A tryptophan on a helix near the C-terminus was the landmark of this site on Herpetosiphon peptide methionine sulfoxide reductase MsrA, an enzyme that repairs oxidized methionine.

Target sequence: MIERIIVGAGCFWGVEAAFGALAGIVQTQAGYAGGWTEQPSYEDVCAGSTGHAEVVELHVDLTIISLNELLGYFWAMLEPPADPDPQYRAMIICSNAAQLELALASKLAQPQLVDYSVEIKLDLPFYPAEEYHQQCYRKWRDRFERRAKVV

Starting 92-residue minibinder: SIMIFMLEILLRRIEAILKKYKDPSLQKMIKTVIRLLKKLIKMMKDKENSKEKDKKKKKKIAKEIQDFMKETFEKVMELDNALQEYEEEQAQ

This is the structural model for those sequences.
């Protein structure tokens, strides 16, 4: 029982690393969403001309982790700030109405976020980031660990 | 925070390789990445300990950290690529 949900909470390299470490996340993909252009490049998004945020698409095994538990990790990961830069803004893009209803209810249960804007939307287009942006932290962690070992 | 912890793990692993690679160009890249990671971690720790309440200043600080994190990770990526190329040359 695999469901798809897209989340944004700042730099997608860090977001992908954190969520990719959770049991029940079977696949992650860094990308862009929430803007008005199609197939943006990383450079385009950084320049601010696209309206897109950095996001991570999650494929979730619901037999291992519930959506409510996943969203709990998402809320805990948010930096408590004012209005962030559009590229790094907090976002949840749901794949169905049940996810949308649950995400809205879950946010209301977070009193620490009353002043924090989080876009919670249904079915916005997702554009994958370039291959070299995928699973970056995990690749680096593993490769540098192997390099550090003398054995 | 979880991110700071992850960055500290990465930093320690990169510090451990400094003596392993003697090529001057690789040494310079490794030292650069170490410096950037240390600064990024410090920036993030300072933000966590900050008592700043001005929303505009808080937004600026958060953006500075995100921009610096991006620069740092780009340099990590460049180092990883350079080390892979070096290792492939040594294997031939």

That tryptophan, W140, shared its helix with target Y137, F144 and several arginines, and the binder approached mainly with helices 1 and 3. All structures and outcomes here came from a prediction model, so real binding could differ. Each design was made from, and compared with, the best so far, called the incumbent.

## Design 1: M77->L

Binder M77, on helix 3, lay against target Y132 and W140. With leucine, the modelled interface deteriorated. L77 found no lasting partner and the binder shifted, suggesting that the shorter, branched side chain lacked methionine's reach.

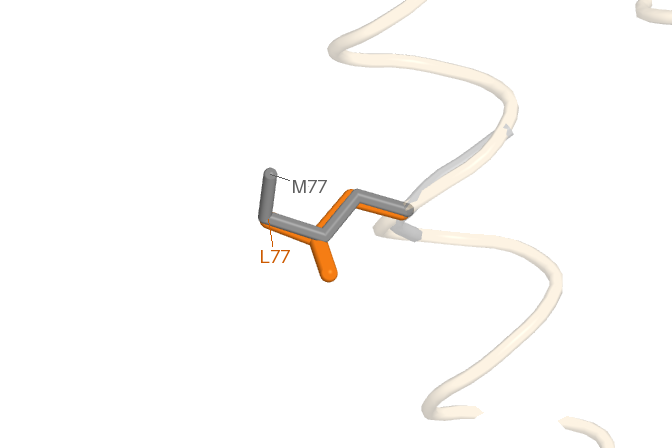
M77->L with the old binder overlaid on the new pose, old side chain gray and new orange; target residues, blue elsewhere, were too distant to draw. These views use one predicted model apiece and draw its polar contacts as dashes; a bond that most other predictions lack is treated as absent in the text.

## Design 2: M6->E + I17->V + K59->R

On helix 1, M6 touched target A17 and Y137, and I17 touched target F144, R147 and A148; on helix 3, K59 met target D83 and P84. The combination outperformed the start in silico and became the incumbent. E6 formed a salt bridge with target R141, V17 lost target F144, and R59 moved to target P81 and A82. The charge pair may have helped, but no mutation was tested alone here.

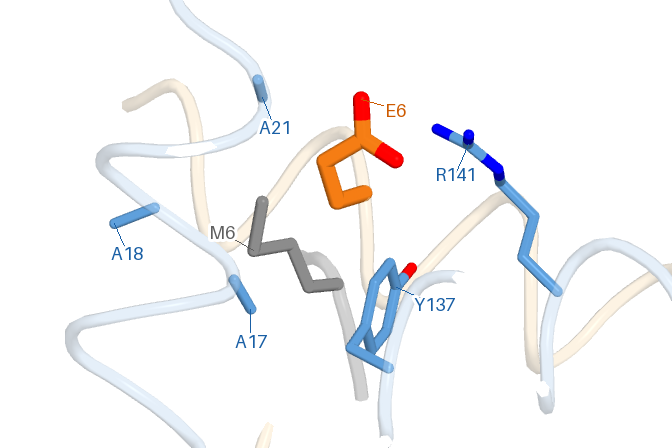
M6->E with target A17, A18, A21, Y137 and R141.

## Design 3: L10->E

Binder L10, on helix 1, sat among target Y137, W140 and F144. Glutamate was predicted to destabilize the complex. It traded target F144 for R141 without forming a salt bridge, probably leaving its charge poorly compensated among aromatic rings.

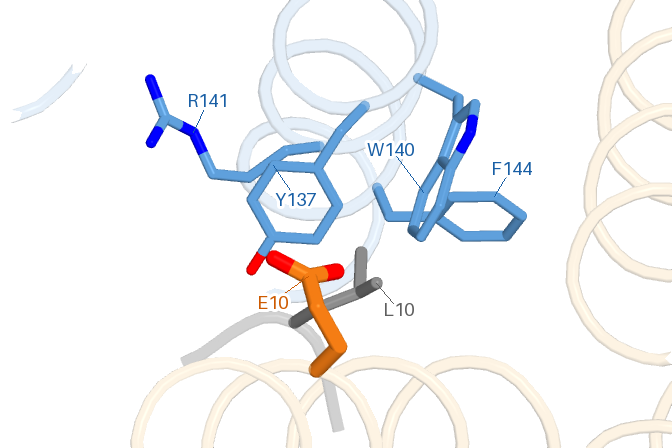
L10->E beside target Y137, W140, R141 and F144.

## Design 4: K20->R + K70->E + E87->I

Binder K20 hydrogen-bonded to the target backbone at A148 and V150, K70 bonded to target Y42 and Y88, and E87 paired with target R147. The modelled interface deteriorated sharply. In a shifted pose, R20 bonded to the backbone of target R147, E70 lay against target Y132, and I87 only grazed R147. Losing several polar anchors was a plausible cause, though the blame could not be divided.

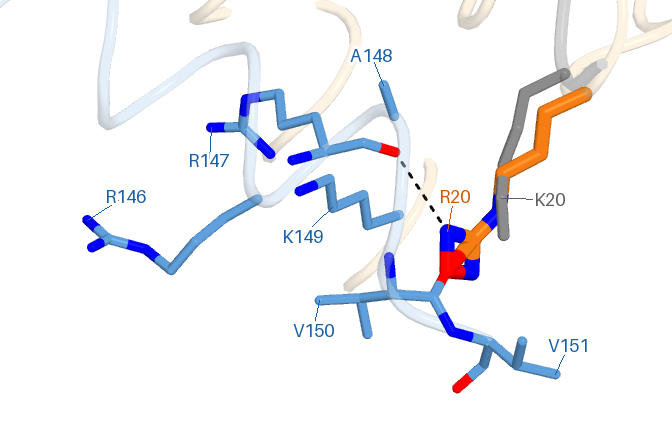
K20->R alongside target residues R146 through V151.

## Design 5: Q66->K

On helix 3, Q66 rested against target Y88. The lysine design underperformed in silico. K66 gained a salt bridge to target D83, but the one between binder K55 and target D115 disappeared, along with nearby packing. Those losses may have outweighed the new pair.

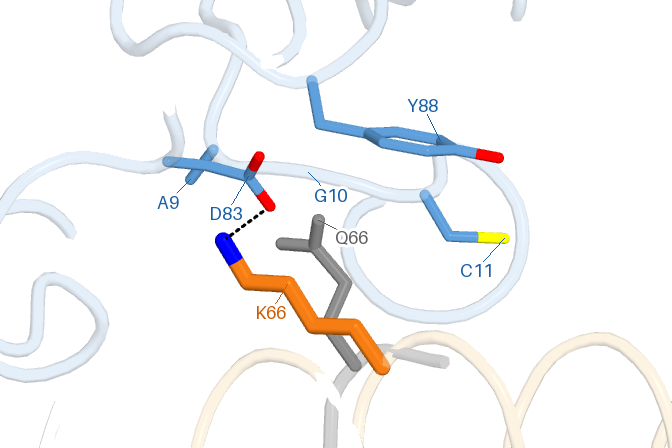
Q66->K near target G10, C11, D83 and Y88.

## Design 6: R13->K

R13, on helix 1, touched target F144, paired with target E145 and bonded to the backbone of target R141, close to that residue's positive charge. Lysine left the prediction essentially unchanged. It kept the packing and salt bridge without the backbone bond, which therefore seemed dispensable.

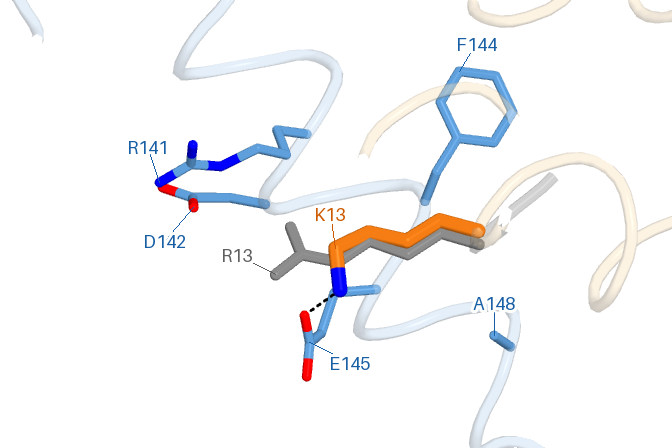
R13->K with target R141, F144 and E145.

## Design 7: A62->H

Binder A62, on helix 3, touched E79 in a target loop. Histidine performed on a par with the incumbent in silico and was not kept. H62 met target P81 instead, and the gains and losses elsewhere apparently balanced.

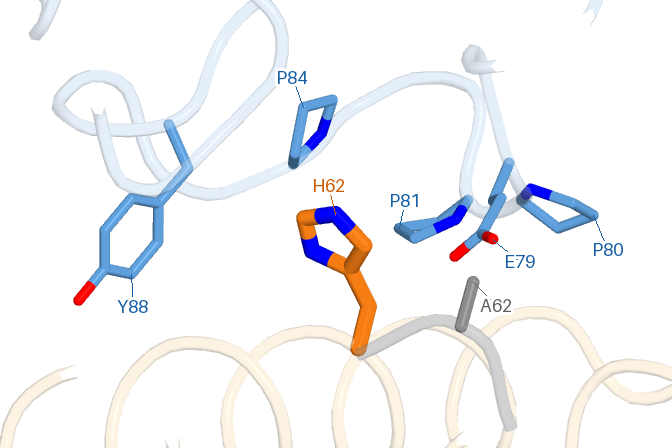
A62->H near target E79, P81, P84 and Y88.

## Design 8: R13->I

Binder R13 still lay against target R141, F144 and E145. Isoleucine was predicted to stabilize the complex and was carried forward. I13 touched all three despite giving up the salt bridge and backbone bond. A nonpolar side chain probably suited F144 and avoided repulsion from R141, which lysine would not have done.

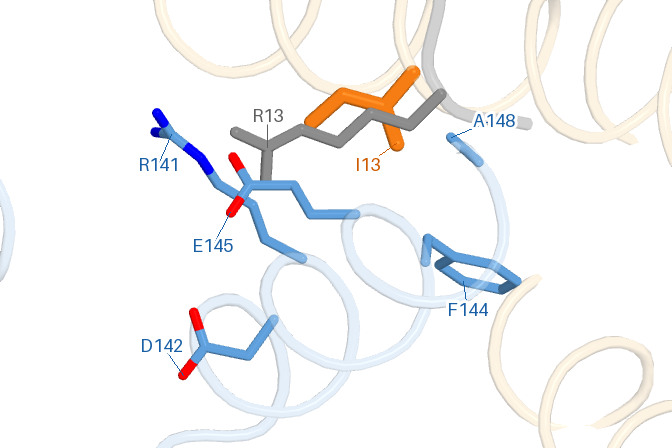
R13->I against target R141, F144 and E145.

## Design 9: I13->H + D80->L + Q84->N

Binder I13 contacted target R141, F144 and E145. On helix 3, D80 touched target W140 and paired with target R143 and R147, while Q84 only brushed R147. This design underperformed by a wide margin in silico. The binder moved, H13 lost R141, and N84 bonded to R147. L80 touched R143 and F144 but could not form salt bridges, a likely cost that was not isolated.

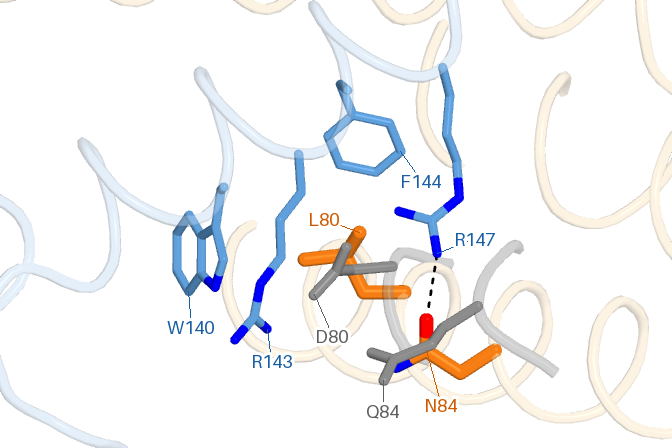
D80->L + Q84->N with target W140, R143, F144 and R147.

## Design 10: F73->D

F73, on helix 3, lay against two target tryptophans, W13 and W140. Aspartate was predicted to destabilize the complex severely. D73 hydrogen-bonded to W140, but lost W13 as the pose changed. A small charged group presumably could not replace a broad aromatic surface.

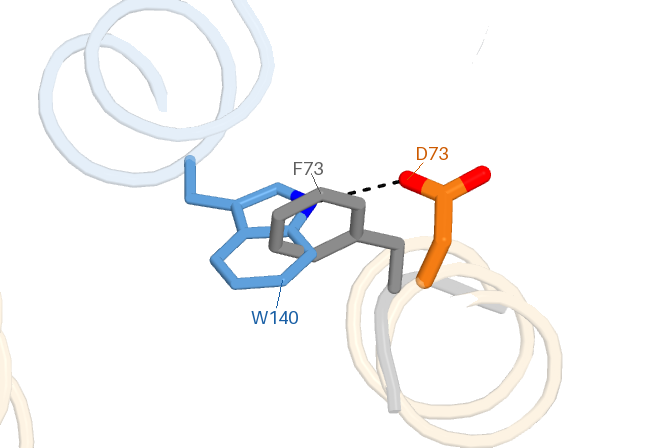
F73->D and target W140, with the old binder overlaid on the new pose.

## Design 11: K20->E + D80->Q + Q84->E

Binder K20 touched target A148 and V150, D80 paired with target R143 and R147, and Q84 hardly reached R147. The modelled interface deteriorated. Position 20 lost its bond to the V150 backbone, Q80 hydrogen-bonded to R147, and E84 paired with R143. Moving the acid one turn along may not have replaced D80's two salt bridges, although K20->E could also have contributed.

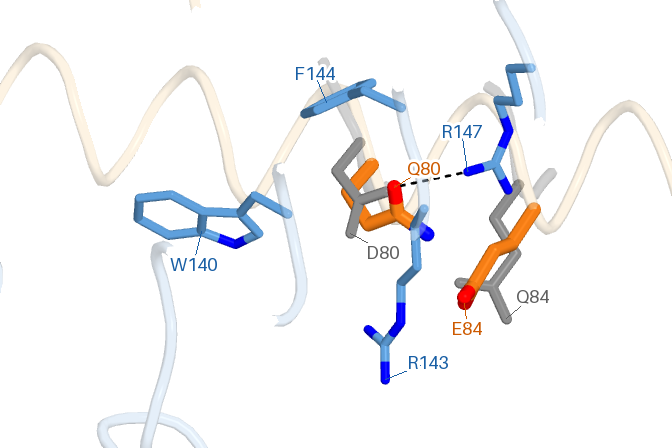
D80->Q + Q84->E facing target W140, R143, F144 and R147.

## Design 12: E6->L

Binder E6 touched target A21, hydrogen-bonded to target Y137 and paired with target R141. With leucine the modelled interface improved, giving a new incumbent. L6 contacted target A17, A21 and Y137 and retained the backbone hydrogen bond with Y137. Covering this nonpolar patch appeared to be worth more than the salt bridge.

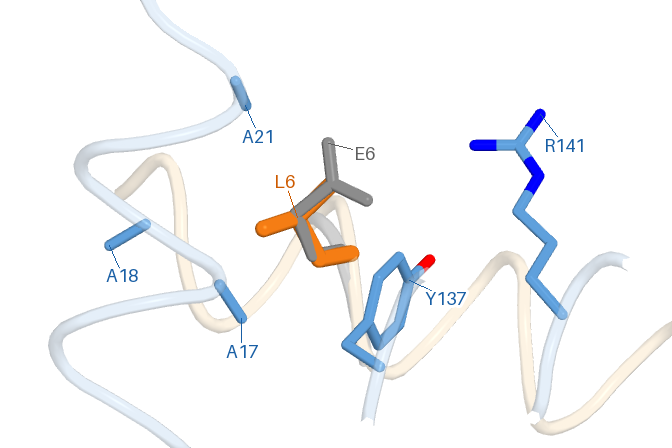
E6->L among target A17, A18, A21, Y137 and R141.

## Design 13: R59->K

Binder R59 ran along target loop residues P81, A82 and D83. Restoring lysine made no appreciable difference in silico, so arginine stayed. K59 still reached P81 and D83, suggesting that either long side chain served.

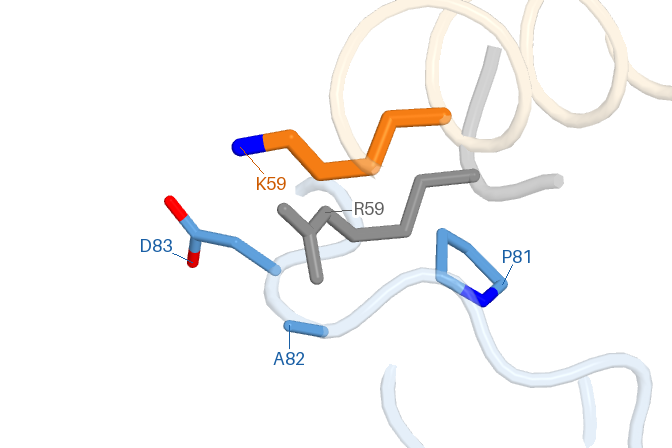
R59->K beside target P81, A82 and D83.

## Design 14: I13->V

Binder I13 now touched target F144 and E145. The modelled interface held steady with valine, and isoleucine remained. V13 kept both contacts, so the extra carbon seemed to add little.

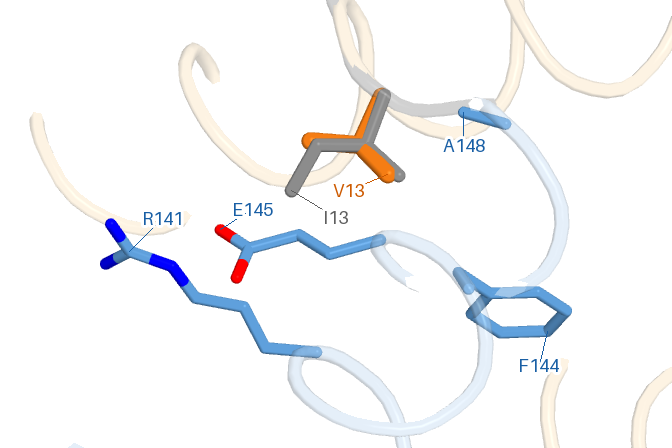
I13->V with target R141, F144, E145 and A148.

## Design 15: I2->Q

At the start of helix 1, I2 rested on target A18. Glutamine was predicted to be neutral and was not retained. Q2 kept the contact and added a bond to the A18 backbone, perhaps only replacing one that water could supply.

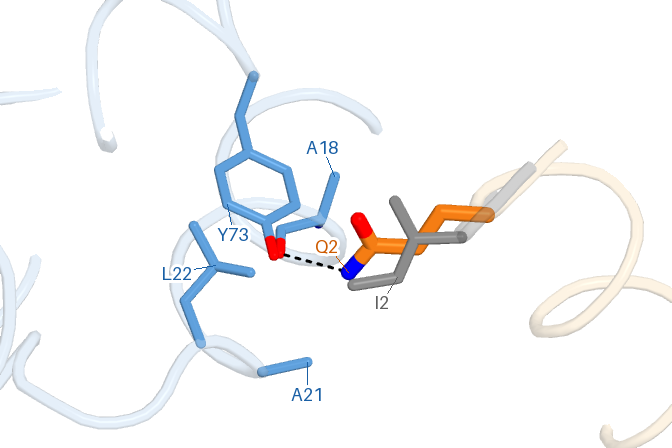
I2->Q near target A18, A21, L22 and Y73.

## Design 16: R59->Y

Binder R59 again started against target P81, A82 and D83. Tyrosine roughly matched the incumbent in silico without displacing it. Y59 lay against target P81 and P84, so this loop appeared to tolerate quite different side chains.

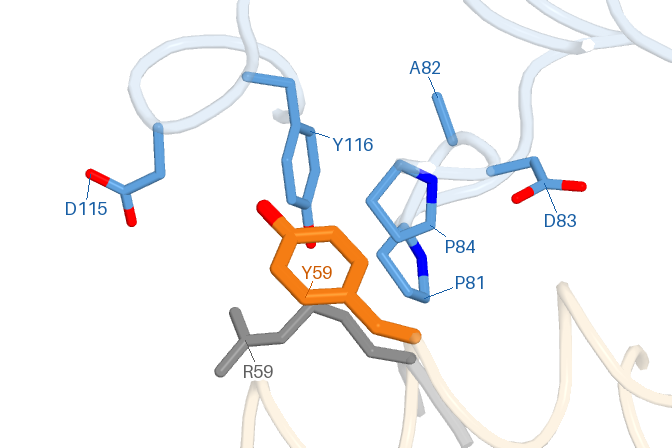
R59->Y with target P81, A82, D83 and P84.

## Design 17: V76->Y

V76, on helix 3, nestled against target W140 and F144. Tyrosine was predicted to destabilize the complex greatly. Y76 kept both partners, but binder E74 and M77 lost target W13, and binder D80 lost W140. The larger ring probably crowded a space suited to valine.

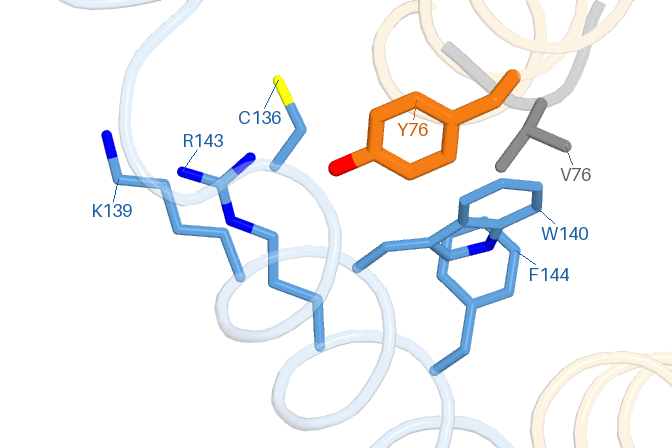
V76->Y among target C136, K139, W140, R143 and F144.

## What the target wanted

Design 12 was the overall best and far outperformed the start in silico, carrying M6->L + R13->I + I17->V + K59->R.

Its sequence: SIMIFLLEILLRIIEAVLKKYKDPSLQKMIKTVIRLLKKLIKMMKDKENSKEKDKKKKRKIAKEIQDFMKETFEKVMELDNALQEYEEEQAQ

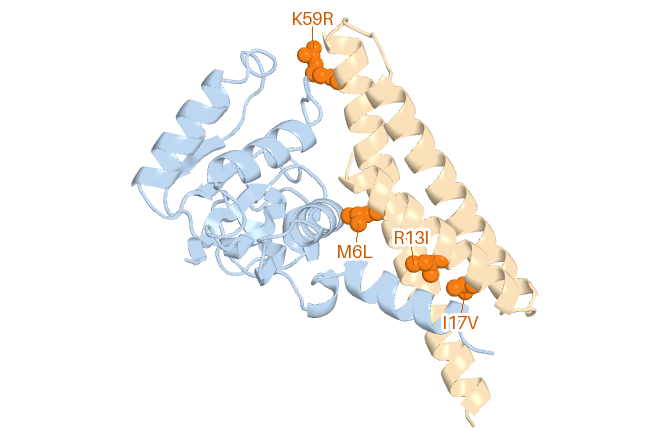
The final complex, with the target pale blue, the binder pale orange and side chains differing from the start as orange spheres.

The predictions favored a nonpolar binder face over the target's aromatic residues. On helix 3, that meant aromatic F73 against target W13 and W140, compact V76 against W140 and F144, and long, flexible M77 reaching target Y132. On helix 1, it meant leucines at 6 and 10 against target Y137, and isoleucine or valine at 13 against F144.

Around that core, the better models kept binder D80 and E87 near the target's arginines, K20 at its C-terminal backbone and neutral Q66 by its Y88, although only position 66 was tested alone. Binder positions 2, 59 and 62 tolerated the substitutions tried. The predictions argued against acids at 10 or 73, a bulky ring at 76, leucine at 77, and keeping a salt bridge at 6 or 13 where a nonpolar side chain could sit.